Student: The target is the farnesoic acid O-methyl transferase domain-containing protein from Hermetia illucens.

Target sequence: MSKLATCNEFVTDSKECEHYFPLDYMKNYRSEKYSLYFKLYVFSYHDANLVLSNTKSGADCRVVIGGWSNTLSVLHCNGKDLDKTSIKNITSPMWPIPVVIRQTVCGWLDISIPGIAEPLLTANVGNLNFNYICLFAYGSTNRWFYNCTEEEDNFYESRSNNCTIFSEFRRIEGSQTKKQSDNCNN

Starting minibinder: MTADEVMAEQGARALADLRRGFPGARFDVTRSKTPATRRMTVRFVDDGDAYEFRLLVVDNEALRQ

The predicted pose of the binder on its target:
């Protein structure tokens, strides 16, 4: 039994955006406070990459999680690096890394890794409006999980042993240094 | 495989991944178990940041009893 079994799975080794998912396929992307709010999980050796875009063919924002051999994460929008974070080994092929993406109605975009960095990357992206996400890779195979029906722990199940395996990796208190904006007065 | 054997295998693989990712870190490993579960917790510090990895193996047969 695997808690990720409630999710859709997308596996890719592509260095480019080949398939855009409408954000309507993601849970709860709008409210009075957030224009965007959803959660993914990924297994990867490095470079868990995604694009947020208004259109099916665009790349308004690119997010690299664990780039440069799993040493640096970057938020790049409209030709400009808006944020960078040097947390090593943020992705793993052995356990799923939760990725929470949210945008406030006044334009603050946050990429968070619960238990590790909340937020990992943050910037005001102004009036950018996202309708699509593309999930991709760079030099490794990524296993993405989305649209999960229940909250997932970072784990992987091994059925060959009639055992269920759970895992979780996190930074302990006091490790997060970035401010996560959840109102428009920041 | 038994829960003990699964924990031994999965624990060793997880520690190898942690050692590869954090080669200079000192890992504080603690283990506990119940009839149906095996638990491993790894704590360490790297570059001023404190980390925790937890691994839990549940024996589905023993859990039904």
């Amino acid at each position: 039994m695997s808690k990720l079994a409630t999710c859709n799975e997308f596996v890719t080794d592509s260095k480019e955006c080949e398939h855009y998912f409408p954000l309507d396929y993601m849970k709860n992307y709008r409210s009075e406070k957030y224009s965007l709010y959803f959660k993914l999980y990924v297994f990867s050796y490095h470079d868990a990459n995604l694009v947020l875009s208004n259109t099916k063919s665009g790349a308004d924002c690119r997010v690299v999680i664990g780039g440069w051999s799993n040493t640096l994460s970057v938020l790049h929008c409209n030709g400009k690096d808006l944020d960078k974070t040097s947390i090593k080994n943020i992705t793993s092929p052995m356990w799923p890394i939760p990725v929470v993406i949210r945008q406030t109605v006044c334009g603050w975009l946050d990429i968070s890794i619960p238990g590790i960095a909340e937020p990992l990357l943050t910037a005001n992206v102004g009036n950018l409006n996202f309708n699509y996400i593309c999930l991709f890779a760079y030099g490794s195979t990524n296993r993405w999980f989305y649209n999960c029906t229940e909250e997932e722990d970072n784990f992987y199940e091994s059925r060959s042993n009639n055992c269920t395996i759970f895992s979780e990796f996190r930074r302990i208190e006091g490790s997060q240094t970035k401010k996560q904006s959840d109102n428009c007065n920041n | 495989m038994t829960a003990d054997e699964v924990m031994a295998e999965q624990g060793a693989r997880a520690l190898a991944d942690l050692r590869r990712g954090f080669p200079g870190a000192r890992f504080d490993v603690t283990r506990s178990k119940t009839p149906a579960t095996r638990r491993m917790t790894v704590r360490f510090v790297d570059d001023g940041d404190a980390y925790e990895f937890r691994l839990l193996v549940v024996d589905n047969e023993a859990l039904r009893q």

All structures and changes in binding here are computed predictions, not measurements.

What happens with G to R at position 21? This glycine, in the binder's first helix, makes a backbone hydrogen bond to target N89.

Tutor: Predicted binding is weaker, so the starting design remains the baseline. R21 loses that bond and only grazes target F169, while binder L18 loses contact with target W95. Glycine probably allows a close approach that a long side chain disturbs.

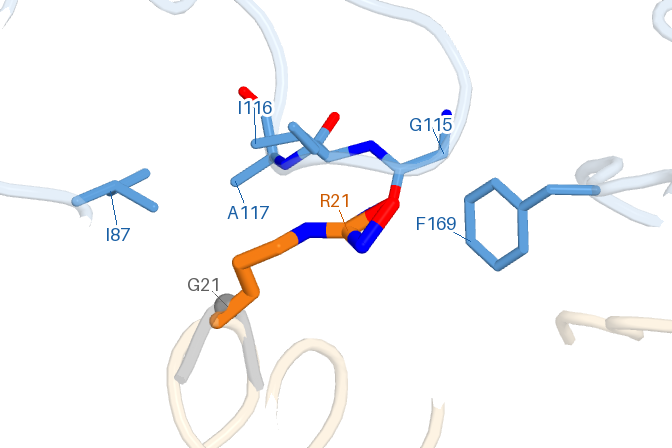
G to R at position 21 near target I87, I116 and F169, with the old binder laid onto the new pose, the old side chain gray, the new one orange and target residues blue. These views use one predicted model apiece and draw its polar contacts as dashes; the description keeps to bonds found in a majority of the models.

Student: What about A to G at position 14 with R to E at position 20? In the same helix, A14 brushes target W95, and R20 brushes target Y45 and P93.

Tutor: Predicted binding is about the same, and neither edit is kept. Neither new residue touches the target steadily, though binder A50 gains contact with target I172. The old contacts seem marginal enough to spare.

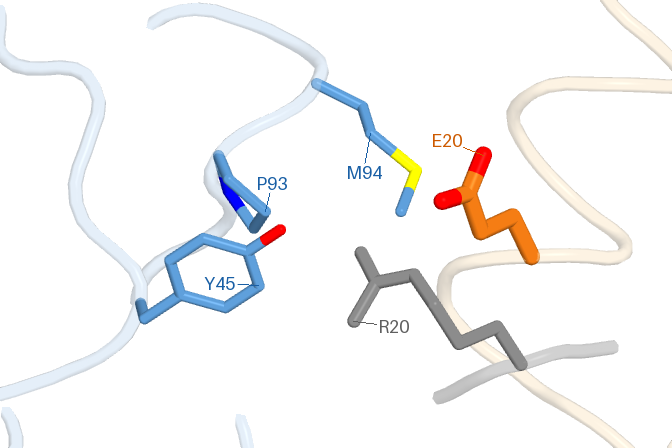
R to E at position 20, with target Y45, P93 and M94.

Student: And F to G at position 22? This loop residue rests against target N89 and F169.

Tutor: The variant has much weaker predicted binding and is dropped. No reliable bound arrangement emerges. Glycine removes the ring and makes the loop more flexible, and either could undermine the fit.

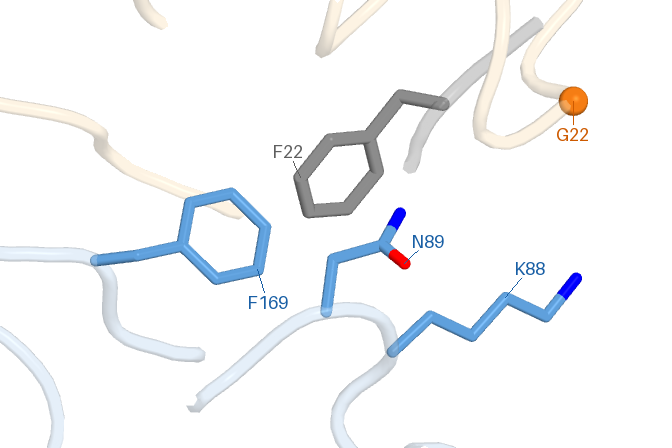
F to G at position 22, with target K88, N89 and F169.

Student: Take F to P at position 44 with R to K at position 54. F44, in the binder's second strand, touches target F169. R54, in the third, pairs its backbone with target E168 and forms a salt bridge to it, but lies near the like charge of target R170.

Tutor: Predicted binding weakens, so the baseline stands. The binder's placement becomes uncertain. Lysine keeps the charge, whereas proline removes a ring and a backbone hydrogen bond donor. That makes proline the likelier cause, but the edits are not separated.

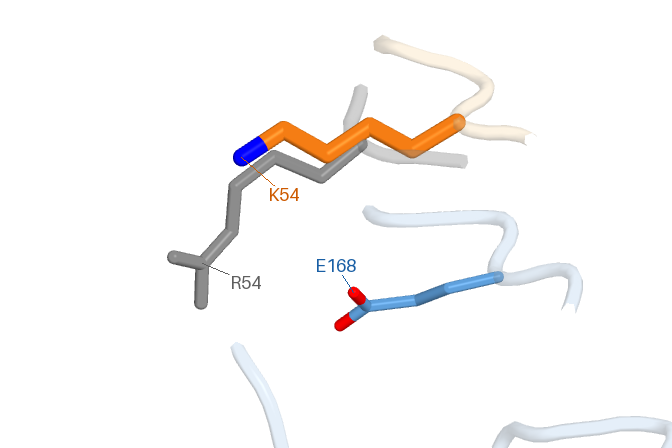
R to K at position 54, with target E168.

Student: How does F to L at position 22 fare, replacing that ring against target N89 and F169?

Tutor: Again predicted binding is much weaker, and F22 stays. This variant also has no dependable pose. Since leucine is hydrophobic too, the two substitutions suggest that the site needs phenylalanine's size or flat shape.

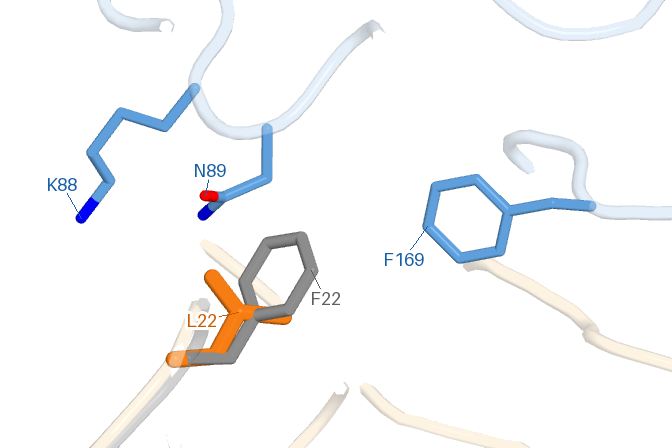
F to L at position 22, laid onto the earlier design's pose, with target K88, N89 and F169.

Student: What about A to V at position 50? A50, in the third strand, pairs its backbone with target I172.

Tutor: Predicted binding is stronger, and this becomes the baseline. V50 makes backbone hydrogen bonds and packing contacts with both target I172 and E173, and binder F22 now reaches target K88. Valine's branched side chain favors strands, so it plausibly steadies the longer pairing while covering more surface.

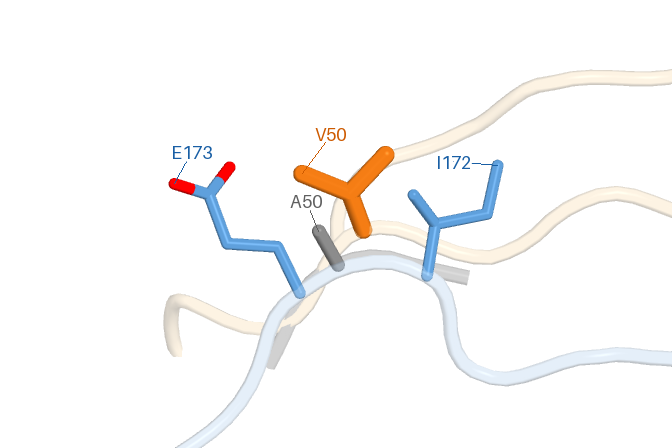
A to V at position 50, with target I172 and E173.

Student: Consider G to S at position 48 with E to F at position 52. G48, in a loop, skims target E173. E52, in the third strand, pairs its backbone with target R170 and leans on target I172.

Tutor: This pair makes predicted binding much weaker and is discarded. F52 keeps the old contacts, but S48 has no steady partner. Binder L18 loses target W95, and binder F53 loses target E168. The turn may need glycine's flexibility, or an acid may suit the neighborhood of R170; neither edit can be singled out.

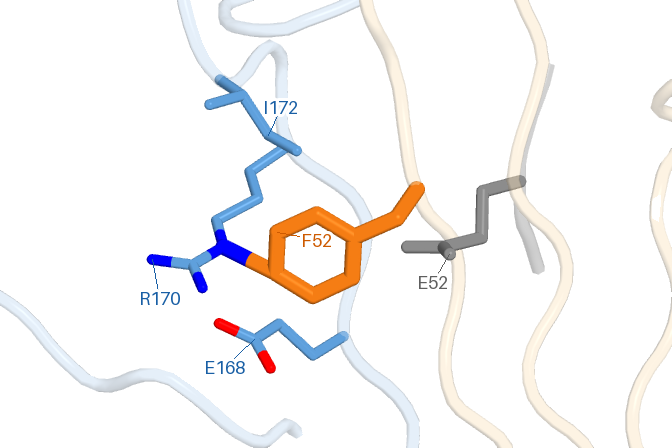
E to F at position 52, with target E168, R170 and I172.

Student: What does D to W at position 17 do? D17, in the first helix, hydrogen bonds to target S92 and touches target P93.

Tutor: On this baseline, predicted binding is much weaker, so D17 stays. W17 lies against target N89, S92, P93, W95 and F169, but the hydrogen bond goes. Binder L18 loses target W95, and binder F22 and D46 lose target K88, including the D46 salt bridge. In this placement, the ring seems to gain its contacts at its neighbors' expense.

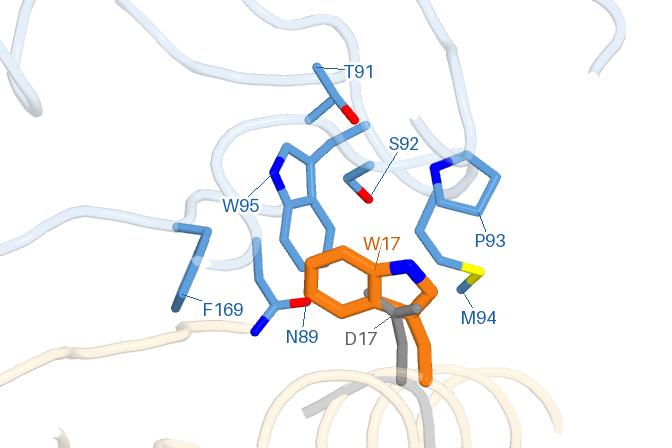
D to W at position 17, with target N89, S92, P93, W95 and F169.

Student: And Y to W at position 51 with V to E at position 58? Both are in the third strand. Y51 lies against target F169 and R171, while V58 pairs its backbone with target T164 and touches target F166.

Tutor: Together they give stronger predicted binding, and both enter the baseline alongside V50. W51 keeps the old partners and adds target I116 and R170. E58 preserves the contacts of valine, while binder L18 loses contact with target F169. A broader ring could suit this patch of hydrophobic groups and arginine side chains, but the gain belongs to the pair.

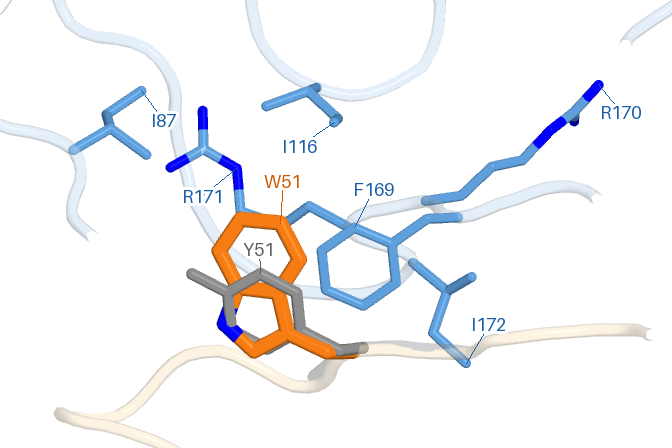
Y to W at position 51, with target I87, I116, F169, R170 and R171.

Student: What about E to A at position 52 with F to H at position 53? E52 pairs with target R170 and touches target I172. Its strand neighbor F53 sits against target W95, S167, E168 and F169.

Tutor: Predicted binding becomes much weaker, and neither is retained. The model cannot place this binder with confidence. Histidine is smaller and more polar, which may suit the target's aromatic patch poorly, but trimming E52 could also matter.

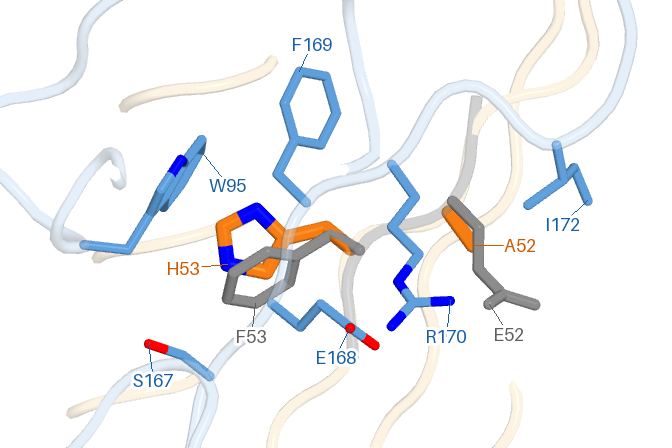
F to H at position 53 and E to A at position 52, laid onto the earlier design's pose, with target W95, E168, F169, R170 and I172.

Student: Take R to P at position 13 with L to M at position 55. R13, in the first helix, touches target M94. L55, in the third strand, only grazes target I165, F166 and S167.

Tutor: The result is much weaker predicted binding, leaving the baseline unchanged. P13 still touches target M94, and M55 settles against target I165. Binder L18 regains target F169, and binder D49 hydrogen bonds to the backbone of target S175. These contacts do not explain the decline. Proline may distort the helix, though its effect is not isolated.

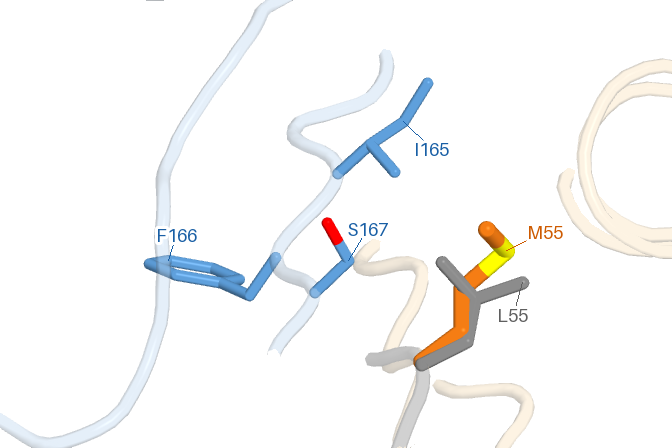
L to M at position 55, with target I165, F166 and S167.

Student: How about D to W at position 46? In the current baseline, this second-strand residue has only slight contact with target K88.

Tutor: Much weaker binding is predicted, so D46 stays. W46 merely brushes target N89. Binder D49 gains target G174, but binder F53 loses target E168 and binder E58 loses target F166. The edit removes a negative charge near a lysine and adds bulk that apparently finds no pocket.

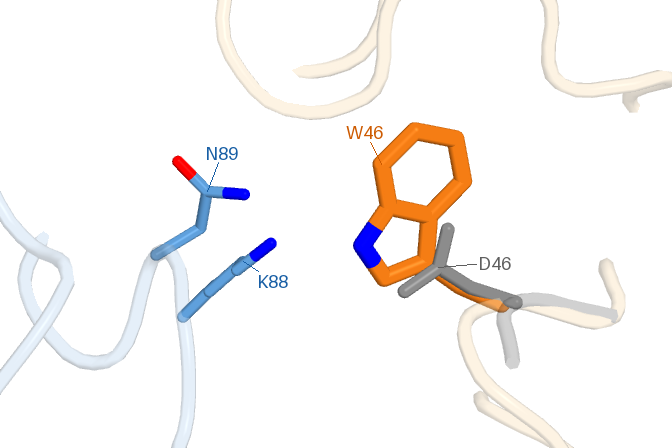
D to W at position 46, with target K88 and N89.

Student: And L to F at position 18 with D to E at position 46? L18, in the first helix, rests on target W95, and D46 lightly touches target K88.

Tutor: Predicted binding is much weaker here too, and the pair is set aside. F18 touches target W95 and F169, while E46 has no steady contact. Binder R43 gains target I172, but binder A14 loses target W95, binder F22 loses target F169, and binder D17 loses its bond to target S92. The new ring may crowd its neighbors, or the longer acid may fit poorly.

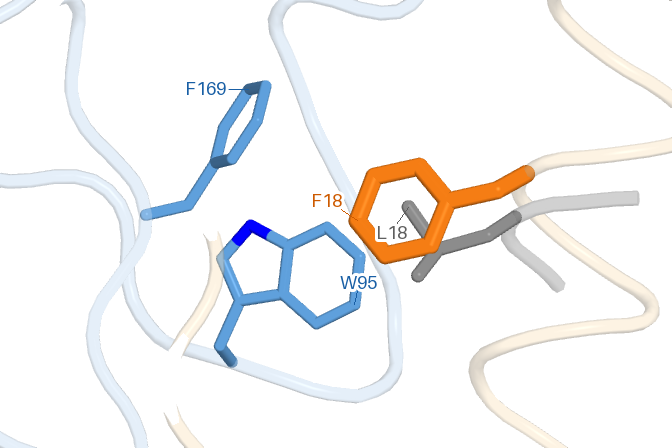
L to F at position 18, with target W95 and F169.

Student: What about D to E at position 17? D17 currently hydrogen bonds to target S92 and touches target P93 and M94.

Tutor: Predicted binding is essentially unchanged, and the baseline keeps D17. E17 gives up the hydrogen bond but contacts target P93, M94 and W95. Binder W51 gains target I87, while binder A14 loses target W95. The gains and losses may roughly cancel.

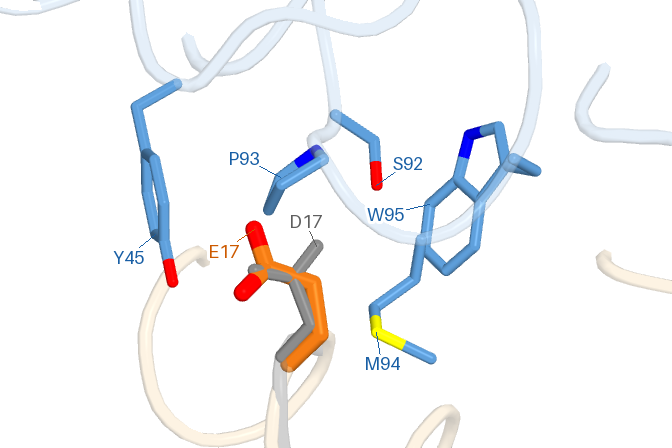
D to E at position 17, with target S92, P93, M94 and W95.

Student: And Q to L at position 10? Q10, in the first helix, lies against target I165.

Tutor: That gives much weaker predicted binding, so Q10 stays. L10 still touches target I165. Binder L18, W51 and V57 gain contacts with target F169, I87 and I165 respectively. However, binder V6 loses target I165, binder A14 loses target W95, and binder D17 loses its bond to target S92. The helix may shift, but the contacts do not clearly explain so large a decline.

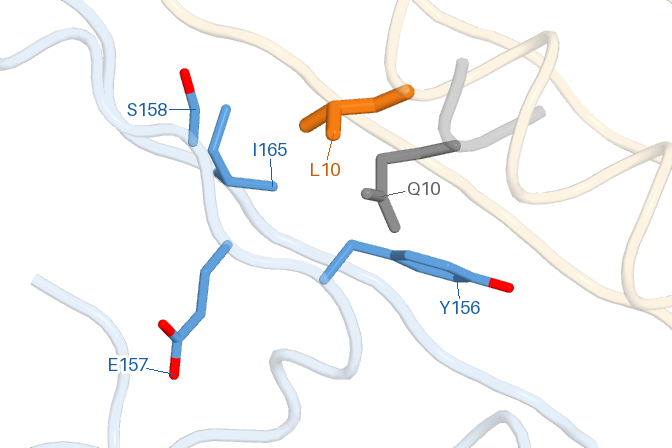
Q to L at position 10, with target Y156, E157, S158 and I165.

Student: What does D to W at position 17 do on the present baseline? D17 bonds to target S92 and touches target P93 and M94.

Tutor: This time predicted binding is stronger, and the edit is kept. W17 contacts target Y45, S92, P93, M94 and W95 while retaining a hydrogen bond to S92, although binder E58 loses target F166. The ring now lies toward Y45 and M94, rather than N89 and F169, and binder L18 keeps its contact with target W95. The only sequence differences from the earlier W17 variant are W51 and E58, so that pair presumably allows a more favorable placement.

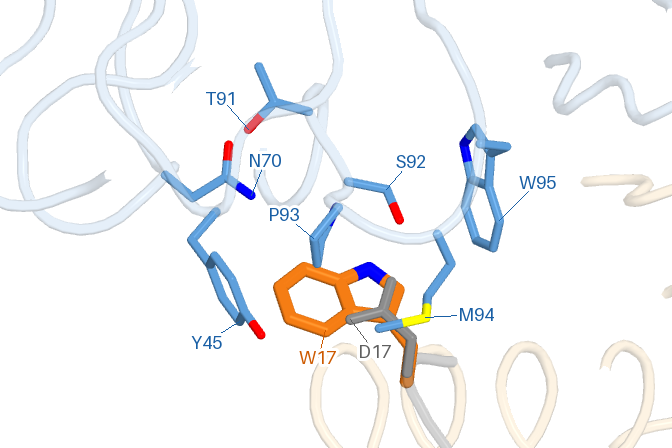
D to W at position 17, with target Y45, S92, P93, M94 and W95.

Student: Which design is best overall?

Tutor: That variant, which carries W17, V50, W51 and E58. Its predicted binding is much stronger than the starting design's, and its interface is modelled with confidence.

Final sequence: MTADEVMAEQGARALAWLRRGFPGARFDVTRSKTPATRRMTVRFVDDGDVWEFRLLVEDNEALRQ

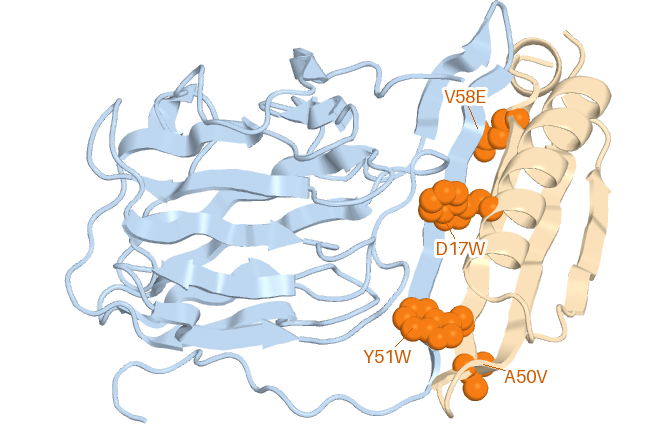
The whole final complex, with the target pale blue, the binder pale orange and side chains that differ from the start as orange spheres.

Student: What does this target want from a binder?

Tutor: The predictions favor a strand that pairs with the target's backbone between N162 and E173, through binder positions 50, 52, 54, 56, 58 and 60. Branched valine suits position 50. Binder D49 and R54 supply charges opposite to target R171 and E168, and D46 does so for target K88.

They also favor hydrophobic cover over target W95 and F169, from binder L18, F22, F44, W51 and F53, with the clearest evidence for phenylalanine at 22. Tryptophan at 17 is favored against the target loop around P93, but only with W51 and E58 present.

The predictions disfavor arginine in place of G21, smaller residues at 22, tryptophan at 46 and leucine in place of Q10. Prolines in the helix or strands and histidine at 53 deserve caution, though each appears only in a paired edit. Added bulk looks most favorable where the neighboring contacts largely survive.